Side-chain replacements in a nanobody directed at a Holdemania cold-shock protein

The target was a cold-shock protein from Holdemania, or possibly one domain of it. Its site was a face of β-strands bearing exposed aromatic side chains, bordered by charged residues and loops. All structures and binding effects described here were computed, and none was measured.

Target sequence: MIKGTVKFFEDKKGYGFIAGDNGVDYFFHWSDLQMEGFKKAEKDQRVTFEVIQGDRGEKAGSVCLEA

Starting nanobody sequence: EVQLVESGGGLVQAGDSLRLSCTASGRTSSIETMAWFRQAPGKEREFVSVIYRRSGRTDYADSVRGRFSISADSAKNTVYLQMNSLKPEDTAVYYCAVTSLAFRQREPLPEWFEHWGQGTQVTVSS

Predicted complex (target, then binder):
């Protein structure tokens, strides 16, 4: 589990990037958001996520809002 | 604002080499990733190469791997593309692009890039 901050989320295309606390920006799709009703993200939200392998390499998966 | 100016394009023969340059000016301190894309007539813009400012890592499209080399001169805010063993299928307009994202994905999408140059034409005759 890595912590990070949502850098942006593009509502129309359903994707965004998370600025990981490790200094790397991770791609995520809205389907990677784990909470029920959590179908979009907003800039500056604090999240936890897993680094997983996507079609283009490492991305964010299992994205959850920090409590 | 960031402004990008490409140069170095031209008409060459198959097997020749060319070196493209792209100089960034304006508010360049936020640039984390620099890339080259290209677009042949009637085709979509495609990824060519990327360099990540902080790590210095590079990546290439399979079609150019081993023939093209990307490098950067941070002091001059300039990125280069050395193109060796050019083929007619390399004919395209080459675009420089930059973004504030520090990702590690390969073959990044054009929409992830915030600023683009006007392009420089490379034509490779047989």
């Amino acid at each position: 589990m890595i912590k990070g901050t949502v850098k942006f989320f593009e509502d129309k295309k359903g994707y965004g990037f998370i600025a990981g606390d490790n200094g790397v920006d991770y791609f995520f799709h809205w389907s990677d958001l784990q909470m029920e009703g959590f179908k979009k993200a907003e800039k500056d939200q604090r999240v936890t996520f897993e680094v997983i392998q996507g079609d283009r390499g490492e991305k964010a998966g299992s994205v959850c809002l920090e409590a | 604002e960031v402004q990008l100016v490409e140069s170095g394009g031209g008409l060459v023969q198959a097997g020749d080499s060319l070196r493209l340059s792209c100089t960034a000016s304006g508010r360049t301190s936020s640039i984390e990733t620099m890339a080259w894309f290209r677009q042949a007539p009637g085709k979509e813009r495609e990824f060519v190469s990327v360099i990540y400012r902080r790590s210095g890592r590079t990546d290439y499209a399979d079609s150019v791997r081993g023939r093209f080399s990307i490098s950067a001169d941070s002091a001059k805010n300039t990125v280069y593309l050395q193109m060796n063993s050019l083929k007619p299928e390399d004919t395209a307009v080459y675009y420089c692009a930059v973004t504030s994202l520090a990702f590690r994905q390969r073959e990044p999408l054009p929409e992830w890039f915030e600023h683009w140059g006007q392009g420089t034409q490379v034509t490779v005759s047989s």

Residues were numbered sequentially along each chain, without an antibody scheme. The nanobody initially bound through its CDR3 loop, with L101, F103 and W112 covering the target's aromatic patch (F8, Y15, F17 and F27). Backbone hydrogen bonds held the loop to target K7 and D25 on one side and R56 on the other. Each mutant was made from, and compared with, the working design, meaning the best sequence up to that point. All replacements were in the nanobody.

S100Y+L101M+E111T was predicted to diminish binding sharply, and no reliable binding geometry emerged. L101 had rested against target K7, F8, F17 and D25, while S100 had bonded to K7 through its backbone and E111 had been peripheral. A bulky tyrosine beside a more flexible methionine may have unsettled this end of the loop.

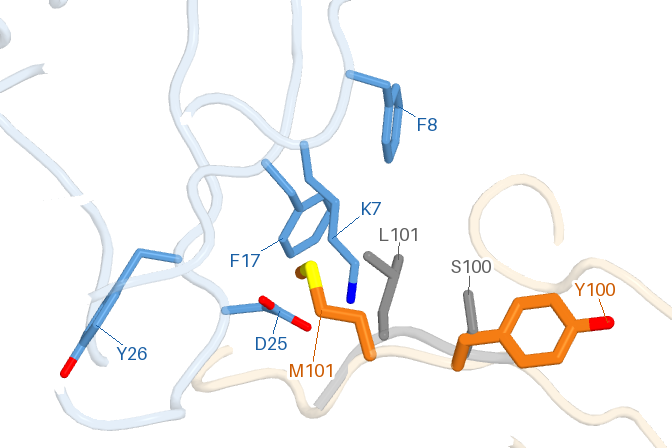
L101M and S100Y overlaid on the starting pose near target K7, F8, F17 and D25, with old side chains gray, new ones orange and target residues blue. Only one of the repeated predictions is pictured each time, with dashes for its possible hydrogen bonds; the text follows the consensus of the predictions, so the two can differ.

With A102N+F103M+Q105Y+E107T, the modelled interface improved. Q105 had touched target F27 and R56 and hydrogen-bonded to the E58 backbone. Tyrosine kept these contacts, extended to F17, G57 and E58, and bonded to the F27 backbone as well, its ring suiting the aromatic surface and its hydroxyl the exposed main chain. N102 added a hydrogen bond to the target G23 backbone, T107 added one to R56, and M103 retained the contact with F17. Nanobody R106 stopped packing against target R56. No replacement could be credited alone, and all four entered the working design.

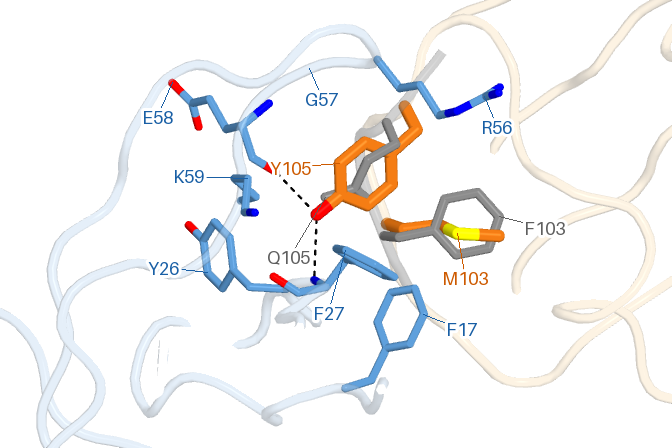
Q105Y and F103M beside target F17, F27, R56, G57 and E58.

The mutant N102A+Y105I+L109P+W112F was predicted to bind more weakly. Isoleucine at 105, lacking both ring and hydroxyl, touched only target R56, and A102 gave up the bond to G23. P109 and F112 kept their predecessors' partners, so the losses at 105 and 102 were the likelier cause.

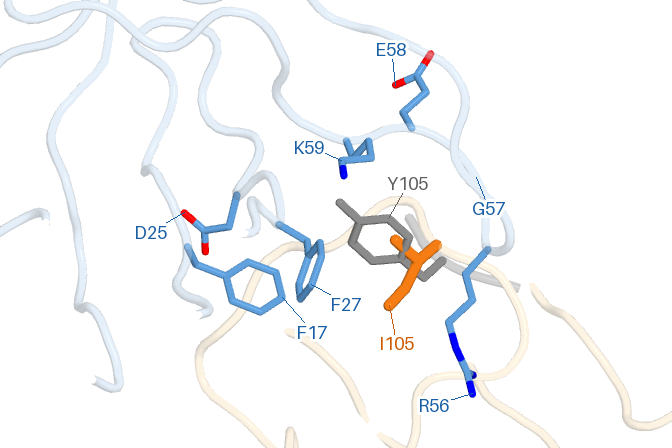
Y105I near target F17, F27, R56 and E58.

R57F, a single replacement in CDR2, was predicted to boost binding. Neither side chain made lasting contact with the target, and elsewhere nanobody R104 slipped away from target V24. The contacts therefore did not explain the gain. F57 was carried into the working design.

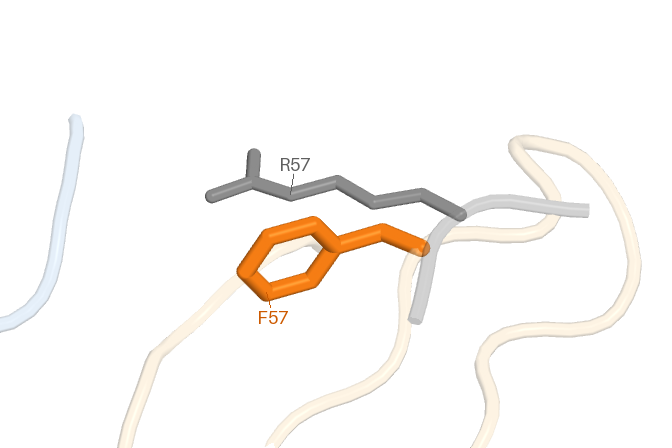
R57F in the nanobody, with no target residue close enough to be drawn.

The modelled interface deteriorated markedly with L101H+R106W+T107S+L109P. Histidine at 101 hydrogen-bonded to target K7 and still met F8 and F17, but lost leucine's packing against K7 and D25. W106 lay along target R56 and G57 without arginine's bond to the D55 backbone, and Y105 lost touch with F17. S107 and P109 preserved the existing contacts. A polar ring may have fitted poorly at the largely nonpolar site of 101, although the changes around 106 could also have been responsible.

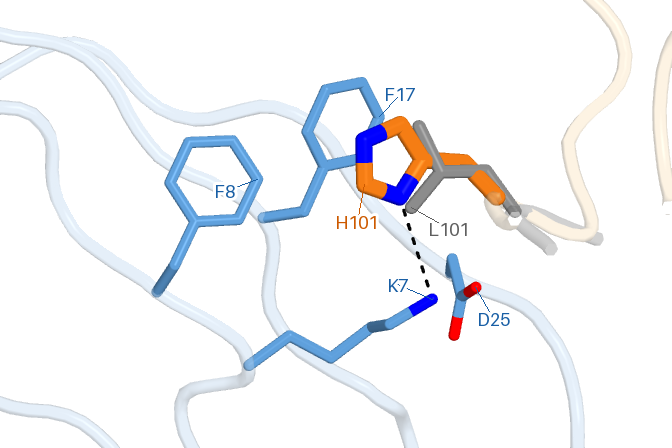
L101H among target K7, F8, F17 and D25.

S100D+N102Q+Y105F was predicted to bind far more weakly. D100 formed a salt bridge with target K7, and Q102 reproduced the hydrogen bonds of asparagine. Phenylalanine at 105 stayed against target F27, R56 and G57, but lost the bonds to the F27 and E58 backbones and the packing with F17 and E58. This suggested that the tyrosine hydroxyl both supplied polar contacts and positioned the ring.

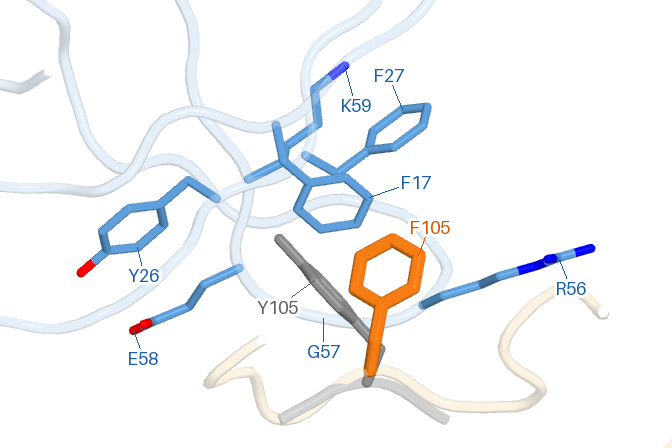
Y105F beside target F17, F27, R56, G57 and E58.

S100D by itself left predicted binding essentially unchanged and was not retained. Aspartate kept serine's backbone hydrogen bond to target K7, but no salt bridge formed in this model. Its neutral effect pointed to N102Q or Y105F as the source of the preceding loss.

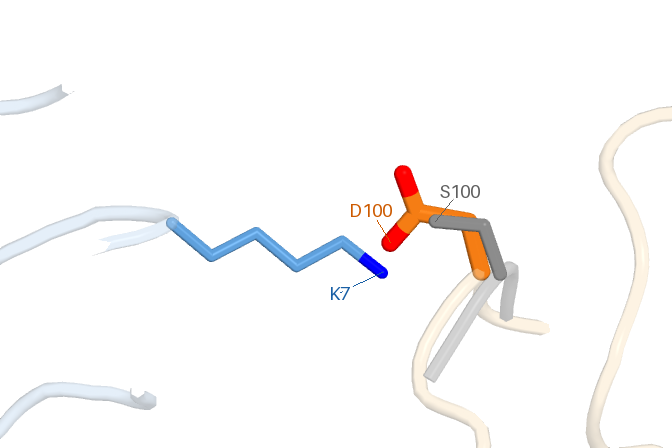
S100D next to target K7.

For Y52N+S100D+R104F, the modelled interface improved. D100 made the salt bridge with target K7, and F104 settled against target V24, whereas R104 had only grazed R56. Position 52, in CDR2, had no persistent target contact before or after. A nonpolar ring suited the exposed valine, and because S100D alone had been neutral, the gain probably required at least one of the other replacements. This mutant became the working design.

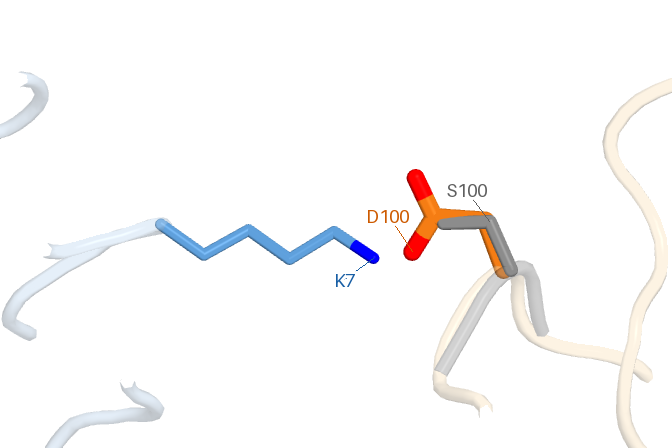
S100D and target K7 in the mutant Y52N+S100D+R104F.

D100N+N102D+F104I was predicted to diminish binding substantially. Neutral N100 lost the salt bridge to target K7, and I104 left V24. Aspartate at 102, whose side chain could not donate a hydrogen bond, lost the link to the G23 backbone and placed a negative charge near target D25. L101 also shifted from target D25 toward F8. Any of these changes could have contributed.

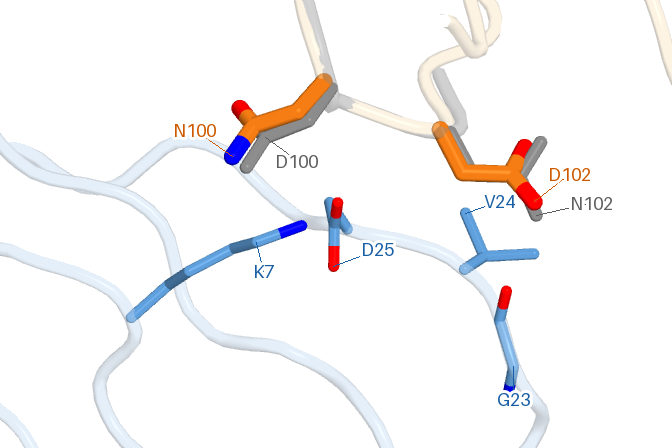
N102D and D100N near target K7, G23, V24 and D25.

A large deterioration of the modelled interface followed F104Y+Y105W+R106K. Y104 remained on target V24. Tryptophan at 105 reached K59 but lost F17 and tyrosine's bonds to the target backbone, while K106 lost the bond to D55 and L109 parted from R56. New hydrogen bonds from E111 and W112 to target Y15 did not compensate. A larger ring thus appeared to be no substitute for a well-placed hydroxyl.

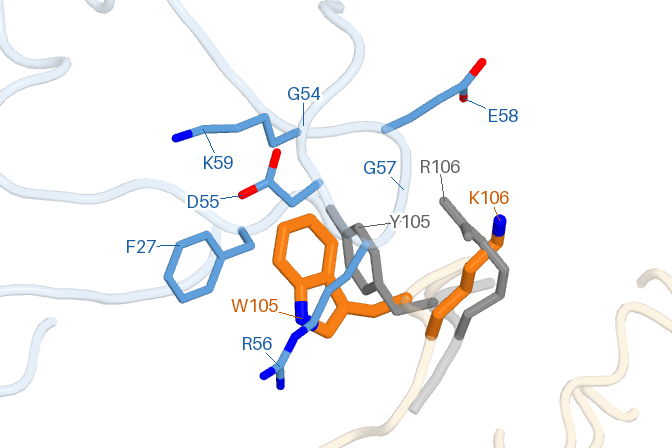
Y105W and R106K beside target F27, D55, R56, G57 and K59.

D100S+Y105A+T107V+L109P was predicted to bind more weakly. Alanine at 105 abandoned tyrosine's contacts and only brushed target R56, and S100 lacked the salt bridge to K7. V107 and P109 kept their interactions with R56, which W112 now also touched. The loss was smaller than in the mutants containing F105 or W105, but the differing companion replacements prevented a ranking of these side chains.

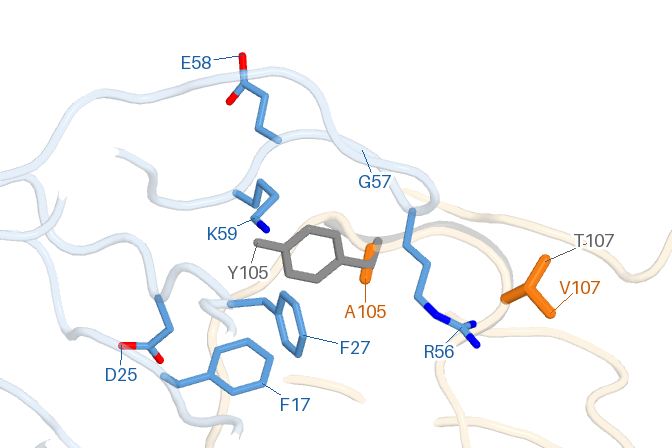
Y105A and T107V near target F17, F27, R56 and E58.

With R53W+D100S+N102A+F104Y, the modelled interface deteriorated severely. The salt bridge to target K7 and the bond to G23 disappeared, and Y104, unlike in its earlier appearance, moved off V24. Position 53 in CDR2 stayed clear of the target. Although E111 gained contacts with target K13 and Y15, these apparently could not offset the loosening of the segment from 100 to 104.

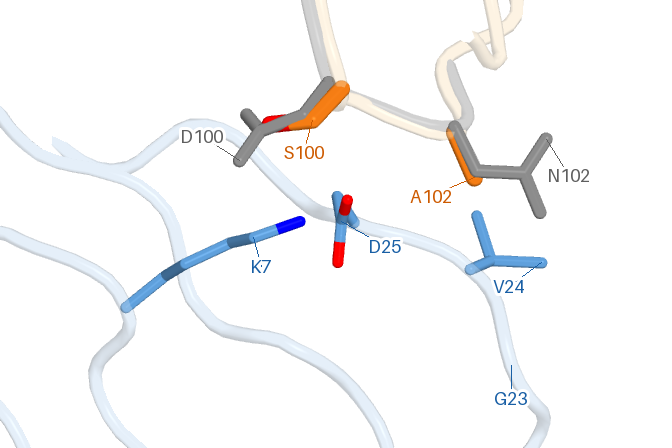
N102A and D100S near target K7, G23, V24 and D25.

R54N+N102R+F104L+E111Q was predicted to diminish binding. R102 formed a salt bridge with target D25 and bonded to the G20 backbone in place of G23, but it also brought a positive charge close to target K7. L104 stayed on V24 and Q111 met Y15, while L101 lost D25 and CDR2 position 54 lost its faint contact with G23. Repulsion from K7 may have outweighed the new attractions.

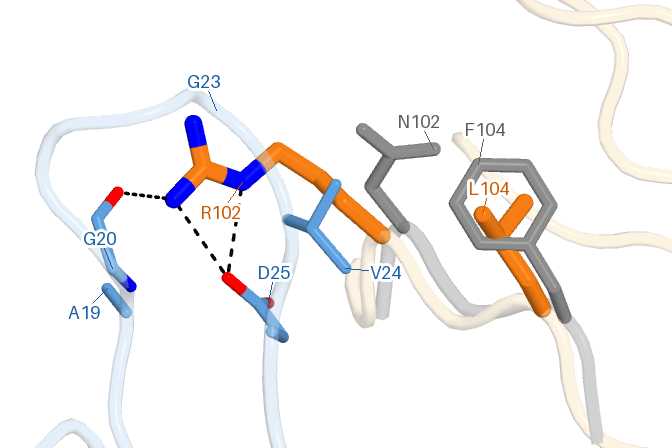
N102R and F104L beside target G20, G23, V24 and D25.

L101R+Y105F+T107V was predicted to bind much more weakly, and the complex could not be modelled with confidence. Arginine put a positive charge where leucine had lain against target K7 and F17, and F105 lacked the hydroxyl for bonding to the target backbone. V107 had previously preserved the backbone bond to R56, making it the least likely cause.

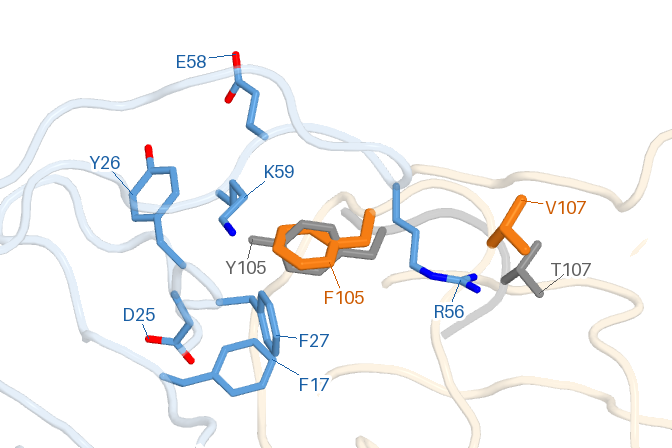
Y105F and T107V near target F17, F27, R56 and E58.

For L101F+T107A+W112A, the modelled interface deteriorated greatly, leaving no dependable pose. W112 had covered target Y15, F17 and F27, a surface that alanine was too small to span. Phenylalanine may also have crowded the space that L101 had occupied between target K7, F17 and D25, whereas T107 had been bonding to R56 only through its backbone.

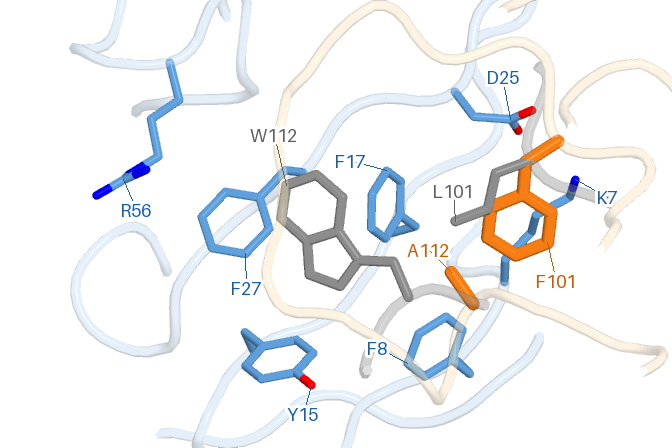
L101F and W112A near target K7, F8, Y15, F17 and F27.

D100K+Y105G+L109F was predicted to diminish binding steeply, and its placement on the target was uncertain. Lysine replaced the salt-bridge partner of target K7 with a like charge, and glycine removed the whole side chain at 105 and probably made the loop more flexible. The effect of enlarging L109, which had rested on target R56, could not be separated from these.

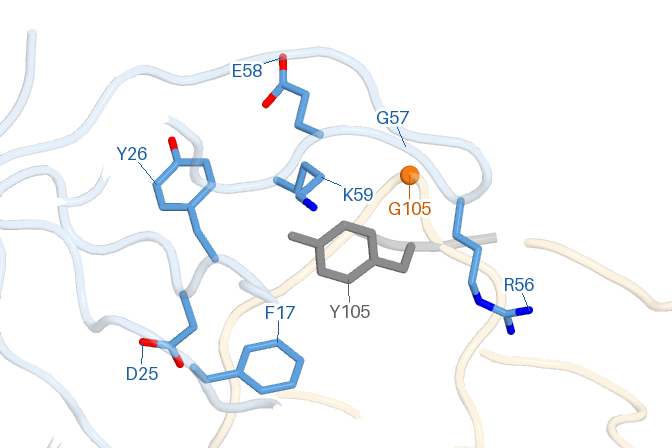
Y105G near target F17, R56, G57 and E58.

The best design overall carried Y52N+R57F+S100D+A102N+F103M+R104F+Q105Y+E107T. It had a confidently modelled interface and was predicted to bind far more tightly than the starting nanobody.

Final nanobody sequence: EVQLVESGGGLVQAGDSLRLSCTASGRTSSIETMAWFRQAPGKEREFVSVINRRSGFTDYADSVRGRFSISADSAKNTVYLQMNSLKPEDTAVYYCAVTDLNMFYRTPLPEWFEHWGQGTQVTVSS

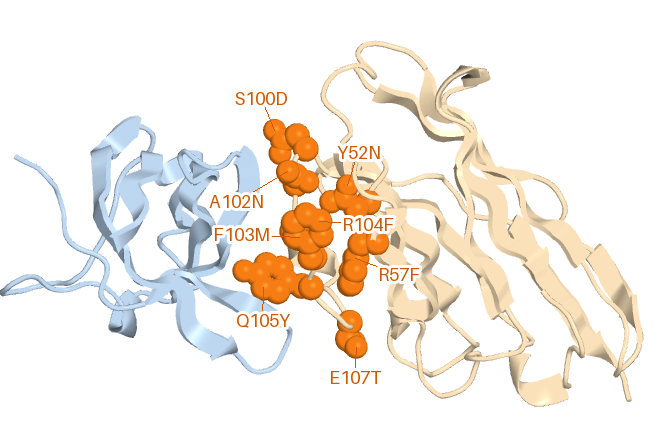
The final complex, with the target pale blue, the nanobody pale orange and side chains that differ from the start shown as orange spheres.

Taken together, the predictions favored a CDR3 that covered the target's aromatic patch and hydrogen-bonded to its edges, although most preferences were inferred from combined replacements. Tyrosine at 105 had the broadest support, combining ring contacts with bonds to the target F27 and E58 backbones. Leucine at 101 and methionine at 103 provided nonpolar cover for target F17, and a large aromatic residue at 112 spanned Y15, F17 and F27. At one edge, the models favored a neutral hydrogen-bond donor, asparagine, at 102 for target G23, phenylalanine at 104 for V24, and aspartate at 100 for K7, though that aspartate brought no gain alone. At the other, they favored arginine at 106 for the target D55 backbone, with the main chain of 106 and 107 bonded to R56 and L109 resting against it. Phenylalanine at CDR2 position 57 was favored without any direct contact. The predictions argued against replacing Y105 or L101, truncating W112, placing either charge at 102, or bringing a positive side chain near target K7.